# Side-chain swaps in an antibody Fv against a bacterial acyltransferase

The starting design is an antibody Fv with both chains resting against its target, a bacterial acyltransferase. Every structure and outcome here is a computational prediction, untested at the bench.

Target sequence: MVQTGKKPKWGLNVFRPLRNGFVRAKWLYYTKFWGMDIDPTASFSLSVRFDKTNPKGLHIGAETYVAFEAAILTHDLTRGLYLHTRIGKRCFIGARSIILPGVEIGDECVIGSGSVVTKSVPPRSLVAGNPAKIIRSDIKIISRYGRMAEGSGHPPTAEFKEVVRPSDGSERVR

Starting design: VH: EVQLVESGGGLVQPGGSLRLSCAASGYDITSYWTHWVRQAPGKGLEWVARVFASSGETSYNQKFKGRFTLSVDNSKNTAYLQMNSLRAEDTAVYYCARFKLMWWGQGTLVTVSS VL: DIQMTQSPSSLSASVGDRVTITCRSSQSILDGYGNNELHWYQQKPGKAPKLLIYTADDLFSGVPSRFSGSGSGTDFTLTISSLQPEDFATYFCSQLLKLPYTFGQGTKVEIK

Folding the sequences together gives this model.
């Protein structure tokens, strides 16, 4: 089936340059006023909830996108803990997801919308749910913001199958 | 490609000092914990310490309190373990590790002997 | 400190055998989020430890599916469903709930 469709003539995409300006202003607010560690190439929805109680605990890597109403927490008041919560490069943090304090998310991960991430996520993982579980390992991210390769023509865990070696290369992450 | 490479091991006399290096490549250590774990020949594993590179925050196994000190050089993407007042029982392979001890370097051998 | 005790200390097995190794912690290693902070490692002579299983039952990327982990709280098990020639090694468990992180004494798996 040939997919055909017109890009909407008007809608949020028409206002993308203005929204990008607001995102840049918010980036300056988070990084310069609050001191958060957010890579300049990362982007996010204007509705994100970055934890301002412990802003120096927030770390977002290059080319990562944080979708609308996602929350990244860096403190646990009930235990009096102020922690480092880190999101790697080229990740997608799904809408309305919650990243709990002290979690490390590896590079090139996709966090499904509405997920509650309670433990650290190895690189190149797709996770979803509450609590979030690994749905797929060894996913292939082909561009910024966690964009995944088309799966219909590729085997699951393709890099694993295509890199068959006697000493299984266990410490390599792509 | 992400790698951790330890160096600086060697032979040292009791009471001596040695500085180990953990050079990271393929990622920036500034937003991560870097850990040191050691293993005496033929023995089990023993966690030594960790450092958070951007803040310099450290945690030490109390067994090594006062003798071992961690530091970082973010411009070289490298963490260091300074070991002082070395004893024979400090003879071990020293590994660095990251990401909740999920990835390890190859290790560097420290031998403390007269 | 949380003590980690493995059993057995060594075992002999043949290729194709089902192997189980147990690990017991001196106190619960279940964290406040419901995760068991237990890792399993394989180590061959002269090599660094290699992660097999993290958080008790999650298979690490690139690790064969014949490896599995189970258990909760204080009692944990690593299972190799059908032992292969490359699986003859020493296996360690570790807790990462409280500092200092601690390791089991190891289980050596040898050819019968």
């Amino acid at each position: 089936m040939v997919q055909t469709g017109k890009k909407p003539k008007w809608g949020l995409n028409v206002f993308r340059p203005l929204r990008n300006g607001f995102v840049r202003a918010k980036w300056l607010y988070y990084t310069k006023f609050w001191g958060m560690d957010i890579d300049p190439t990362a982007s996010f929805s204007l509705s994100v909830r970055f934890d301002k109680t412990n802003p120096k605990g927030l770390h977002i890597g290059a080319e990562t996108y944080v979708a609308f109403e996602a929350a990244i927490l860096t403190h646990d008041l009930t235990r009096g803990l102020y922690l480092h919560t880190r999101i790697g490069k080229r990740c997608f943090i799904g809408a309305r997801s919650i990243i709990l304090p002290g979690v490390e998310i590896g590079d090139e991960c996709v966090i499904g919308s509405g997920s509650v991430v309670t433990k650290s996520v190895p690189p190149r993982s797709l996770v979803a749910g509450n609590p979030a579980k690994i749905i797929r390992s060894d996913i292939k991210i082909i561009s910024r913001y966690g964009r995944m390769a088309e799966g219909s023509g590729h085997p699951p865990t393709a890099e694993f199958k295509e890199v068959v070696r006697p000493s299984d290369g266990s410490e390599r992450v792509r | 490609e992400v790698q951790l490479v330890e160096s600086g091991g060697g032979l040292v006399q009791p009471g001596g000092s040695l500085r180990l290096s953990c050079a990271a490549s393929g990622y920036d250590i500034t937003s991560y914990w870097t850990h040191w774990v050691r293993q005496a020949p033929g023995k089990g594993l023993e966690w030594v310490a960790r450092v958070f590179a951007s803040s310099g925050e450290t945690s030490y196994n109390q067994k090594f309190k006062g003798r071992f000190t961690l530091s970082v050089d973010n411009s070289k993407n490298t963490a260091y373990l300074q070991m002082n007042s070395l004893r024979a029982e400090d003879t071990a392979v020293y590994y660095c590790a990251r990401f909740k001890l999920m990835w390890w370097g190859q290790g560097t051998l420290v031998t403390v002997s007269s | 400190d949380i003590q980690m005790t493995q059993s057995p200390s060594s075992l002999s097995a043949s290729v194709g055998d089902r192997v189980t190794i147990t690990c017991r912690s001196s106190q619960s290693i279940l964290d406040g989020y419901g995760n068991n902070e237990l890792h399993w490692y394989q180590q061959k002579p002269g090599k660094a430890p290699k992660l097999l299983i993290y958080t008790a039952d999650d298979l690490f990327s690139g690790v064969p599916s014949r490896f599995s982990g189970s258990g909760s709280g204080t009692d944990f098990t690593l299972t190799i469903s059908s032992l292969q020639p490359e699986d003859f090694a020493t296996y360690f468990c570790s807790q990462l709930l409280k500092l200092p992180y601690t390791f089991g004494q190891g289980t050596k798996v040898e050819i019968k």

Numbering runs sequentially along each chain, and residues marked heavy or light are the antibody's. Heavy CDR-H1 and CDR-H2 face target D37, H59, H84 and R86, while CDR-H3 lies over target E104 to G106 and S120 to P123. The light chain grips target T118 and K119 and reaches out to target R79 and D138. Each round is built on, and compared with, the current lead, meaning the best design so far.

## CDR-H2 and CDR-L2

Round 1 is heavy E57T, replacing a glutamate that only grazes target H84. I'd call it a big loser for predicted binding. The variant has no reliable docked position, so its contacts can't be read. Threonine is shorter, branched and uncharged, and my guess is that an acidic group suits the neighboring histidine better.

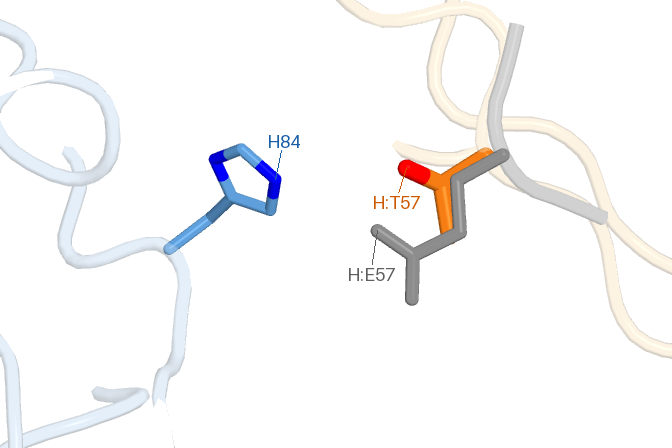
Heavy E57T beside target H84, overlaid on the earlier pose, with the old side chain gray, the new one orange and the target blue. These views use one predicted model apiece and draw its polar contacts as dashes; a bond that most other predictions lack is treated as absent in the text.

Round 2 is light S61K, where the serine hydrogen-bonds to target D138. Carrying it, the Fv is predicted to be a much weaker binder than the current lead, and its placement becomes uncertain. Lysine next to aspartate looks attractive on paper, but a long, flexible side chain may fit poorly where a small hydroxyl already reaches.

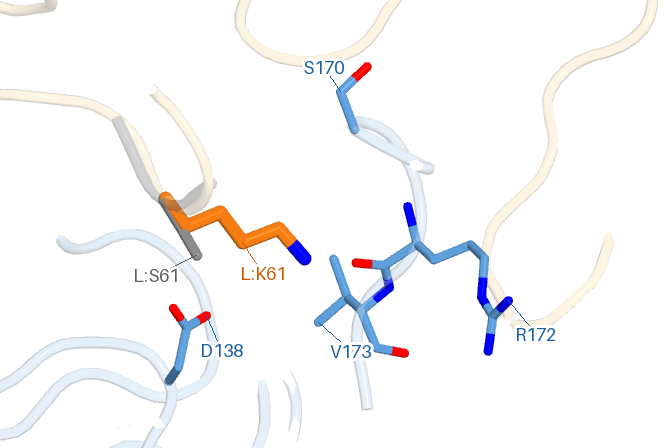
Light S61K overlaid on the earlier pose, with target D138, S170, R172 and V173.

## Around target H59 and H84

Round 3 is heavy G26R/F52L. The glycine brushes target K89, and the phenylalanine lies against target H59 and H84. It seems the pair is strongly unfavorable to predicted binding, with no trustworthy complex to inspect. Arginine could repel the lysine, and leucine gives up a flat ring against the histidines, but I can't separate the effects.

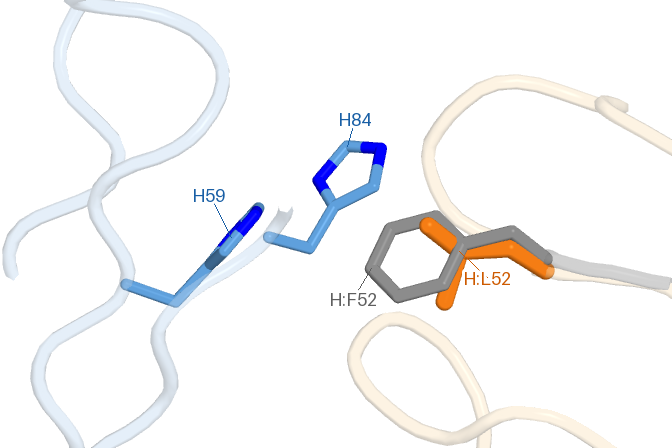
Heavy F52L overlaid on the earlier pose, with target H59 and H84.

Round 4 combines heavy F52W with light D58S, changing that same ring and an aspartate salt-bridged to target K119. Seemingly, this variant's modelled affinity is far lower than the current lead's. Again the docking is unresolved. Tryptophan may be too bulky, and serine cannot form the salt bridge, so either swap could be responsible.

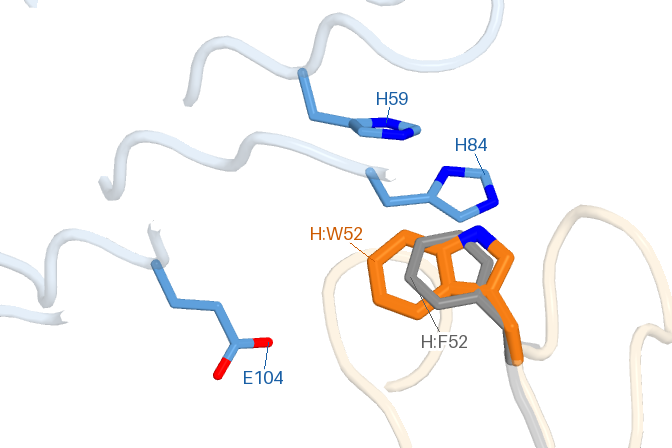
Heavy F52W overlaid on the earlier pose, with target H59, H84 and E104.

Round 5 is heavy F52I/S55T, altering the ring against both histidines and a serine in faint contact with target H84. The computed binding outlook is strongly negative, and no dependable pose emerges. Both replacements branch close to the backbone, which might crowd the loop, and isoleucine lacks an aromatic face.

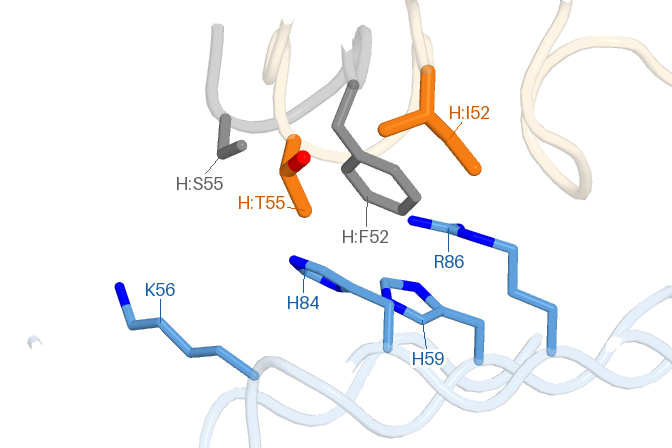
Heavy F52I/S55T with target K56, H59, H84 and R86.

## The light-chain loops and CDR-H3

Round 6 is light G32I, at a CDR-L1 glycine with no consistent target contact. Relative to the current lead, it is predicted to bind better, and it becomes the new lead. The isoleucine settles against target R79. Arginine has a hydrocarbon stem below its charged tip, so a greasy side chain plausibly adds useful contact here.

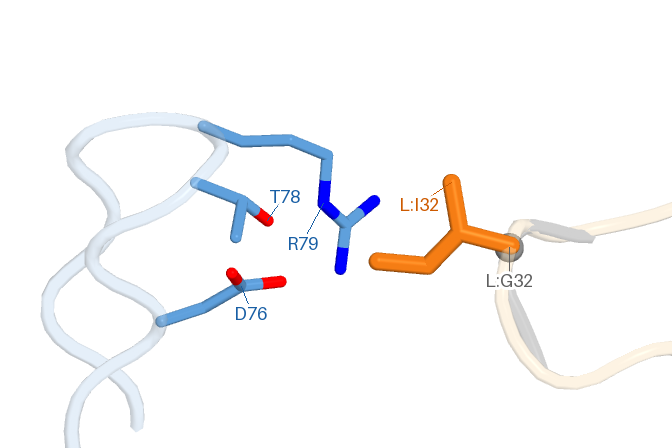
Light G32I with target D76, T78 and R79.

Round 7 is heavy F99G, at a CDR-H3 ring covering target E104, I105, G106, V121 and P122. I'd call this one a heavy loser for predicted binding. The Fv no longer finds a convincing position. Glycine presumably leaves that broad patch uncovered and may loosen the loop too.

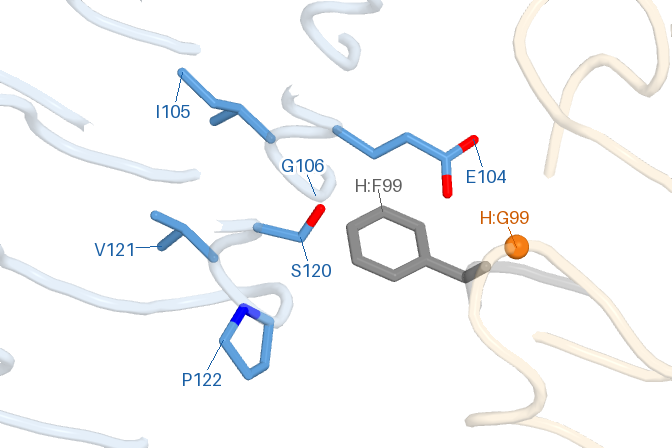
Heavy F99G overlaid on the earlier pose, with target E104 to G106 and S120 to P122.

Round 8 is light F60M, replacing a phenylalanine that leans on target P122. With methionine there, the Fv is expected to be a stronger binder than the current lead, so the swap is carried forward alongside light G32I. Methionine only skims the proline, so the contacts don't explain the gain. A flexible side chain might let its neighbors settle more comfortably.

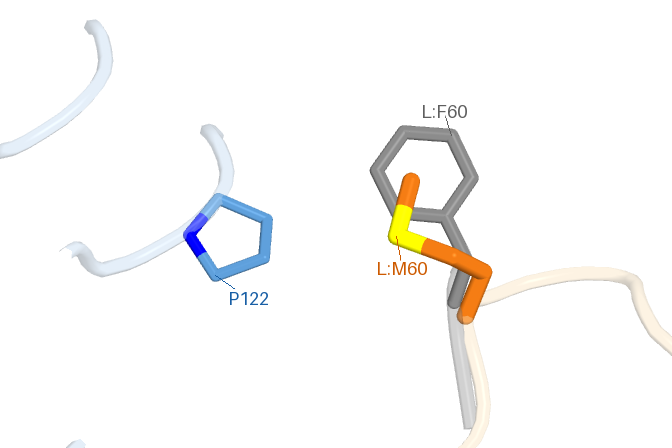
Light F60M beside target P122.

## The heavy-chain loops facing target H84

Round 9 is heavy F52Y alone, adding a hydroxyl to the ring against target H59 and H84. In the current lead, this swap seems very unfavorable to computed binding. Yet tyrosine keeps both contacts and hydrogen-bonds to target H59, while heavy Y32 gains a hydrogen bond to target D107. Nothing there accounts for the drop, though the site may be particular about side-chain size and shape. Extra hydrogen bonds don't guarantee a better design.

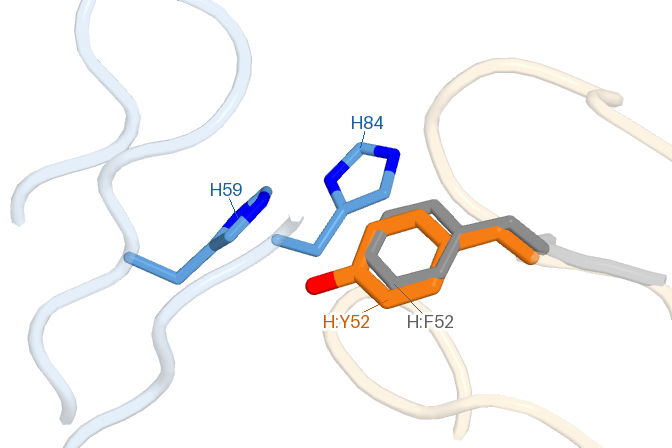
Heavy F52Y with target H59 and H84.

Round 10 is heavy W33N, where the tryptophan rests against target H84. The variant's predicted affinity falls far below the current lead's, and its docking is too uncertain to interpret. A small polar amide probably can't replace the broad indole surface beside the histidine.

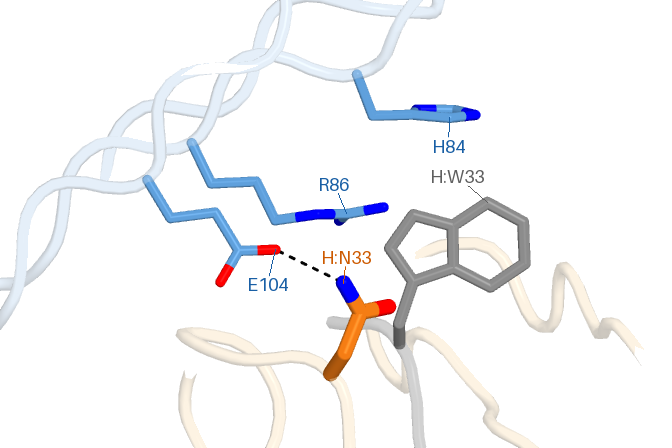
Heavy W33N with target H84, R86 and E104.

Round 11 is heavy E57D, shortening a glutamate that, in the current lead, hydrogen-bonds to target H84. The predicted binding outlook is about neutral, and the lead stays as it is. Aspartate keeps the hydrogen bond. Taken with the threonine in round 1, this suggests the carboxylate matters more than the length.

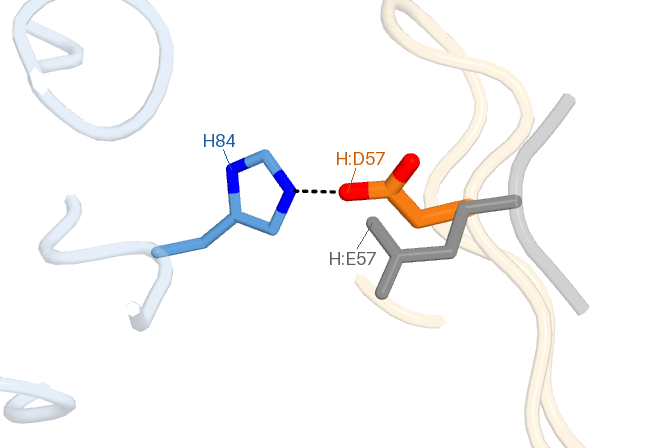
Heavy E57D beside target H84.

Round 12 is heavy G26A/F52L, again changing the glycine that brushes target K89 and the ring against both histidines. Relative to the current lead, it is predicted to bind far worse. Alanine still grazes target K89, but leucine reaches only target H84. Heavy S31 also loses touch with target H59, while gaining a backbone hydrogen bond to target R86. I suspect the lost histidine contact, although alanine could also strain a turn that needs glycine.

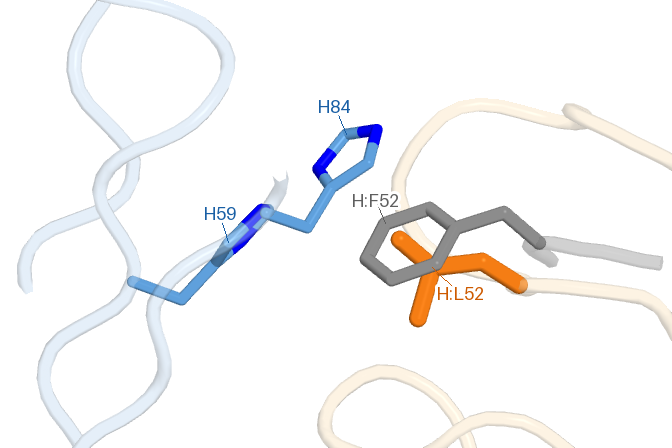
Heavy F52L with target H59 and H84.

## Around target D138 and R86

Round 13 is light S61R, at the serine hydrogen-bonded to target D138. I'd call it a loser for predicted binding, by a plain margin rather than a large one. Arginine lies against the aspartate and forms a salt bridge, but heavy M102 loses its contact with target P122. As with lysine, a long side chain here may disturb the wider fit more than the charge pairing helps.

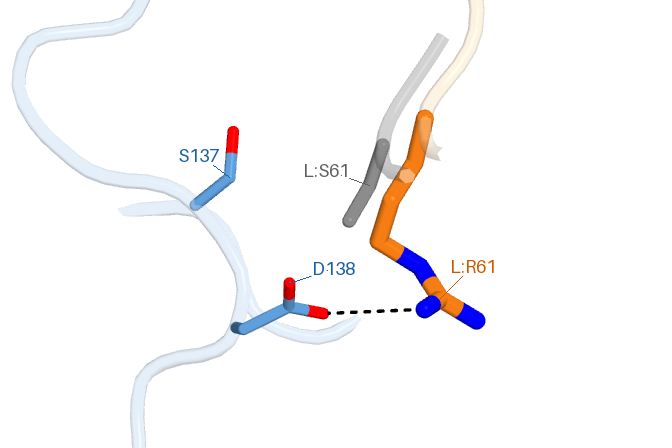
Light S61R with target S137 and D138.

Round 14 is heavy Y32N/E57D. The tyrosine lies against target R86 and hydrogen-bonds to it, and the glutamate hydrogen-bonds to target H84. Carrying both swaps, the Fv is predicted to be a stronger binder and takes over as lead. Both hydrogen bonds survive, and new ones join the heavy S31 backbone to target R86 and heavy S55 to target H84. Since heavy E57D alone is neutral on the same lead, the asparagine is the likelier cause, though the two may cooperate. Its smaller size perhaps lets the loops sit closer.

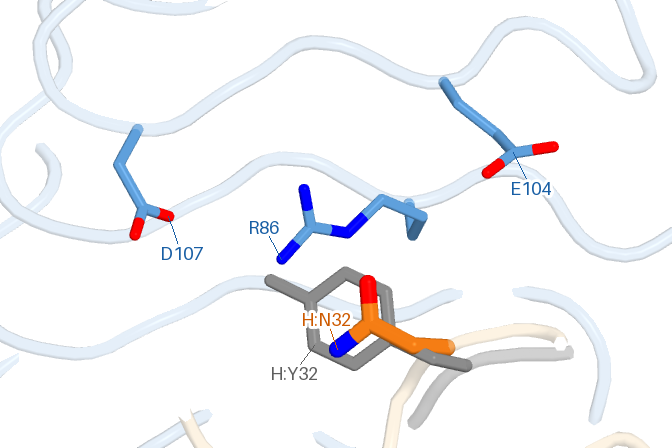
Heavy Y32N with target R86, E104 and D107.

## The whole complex

The best design overall carries heavy Y32N/E57D and light G32I/F60M. Its interface is confidently modelled, and its predicted binding is far better than the starting design's.

Final design: VH: EVQLVESGGGLVQPGGSLRLSCAASGYDITSNWTHWVRQAPGKGLEWVARVFASSGDTSYNQKFKGRFTLSVDNSKNTAYLQMNSLRAEDTAVYYCARFKLMWWGQGTLVTVSS VL: DIQMTQSPSSLSASVGDRVTITCRSSQSILDIYGNNELHWYQQKPGKAPKLLIYTADDLMSGVPSRFSGSGSGTDFTLTISSLQPEDFATYFCSQLLKLPYTFGQGTKVEIK

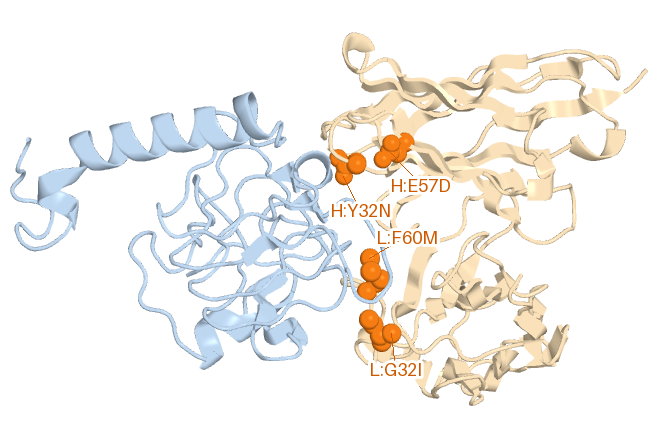
The final complex, with the target pale blue, the Fv pale orange and the changed side chains as orange spheres.

## What this target wants

The predictions favor aromatic cover at the center: heavy F99 over target E104 to G106 and V121, heavy W33 against target H84, and heavy F52 against target H59 and H84. Every variant replacing heavy F52 fares far worse, although only tyrosine is tried alone.

Around those rings, they favor compact polar groups: asparagine at heavy 32 for target R86, either acid at heavy 57 for target H84, and serine at light 61 for target D138. On the light side, isoleucine at 32 suits target R79, and methionine at 60 is preferred to phenylalanine. Light N35, T55 and D58 hold target T118 and K119 in both the starting and final models, but none is tested on its own.

The predictions argue against shrinking the central rings, adding even a hydroxyl to heavy F52, trading the acid at heavy 57 for threonine, or putting a long basic side chain at light 61.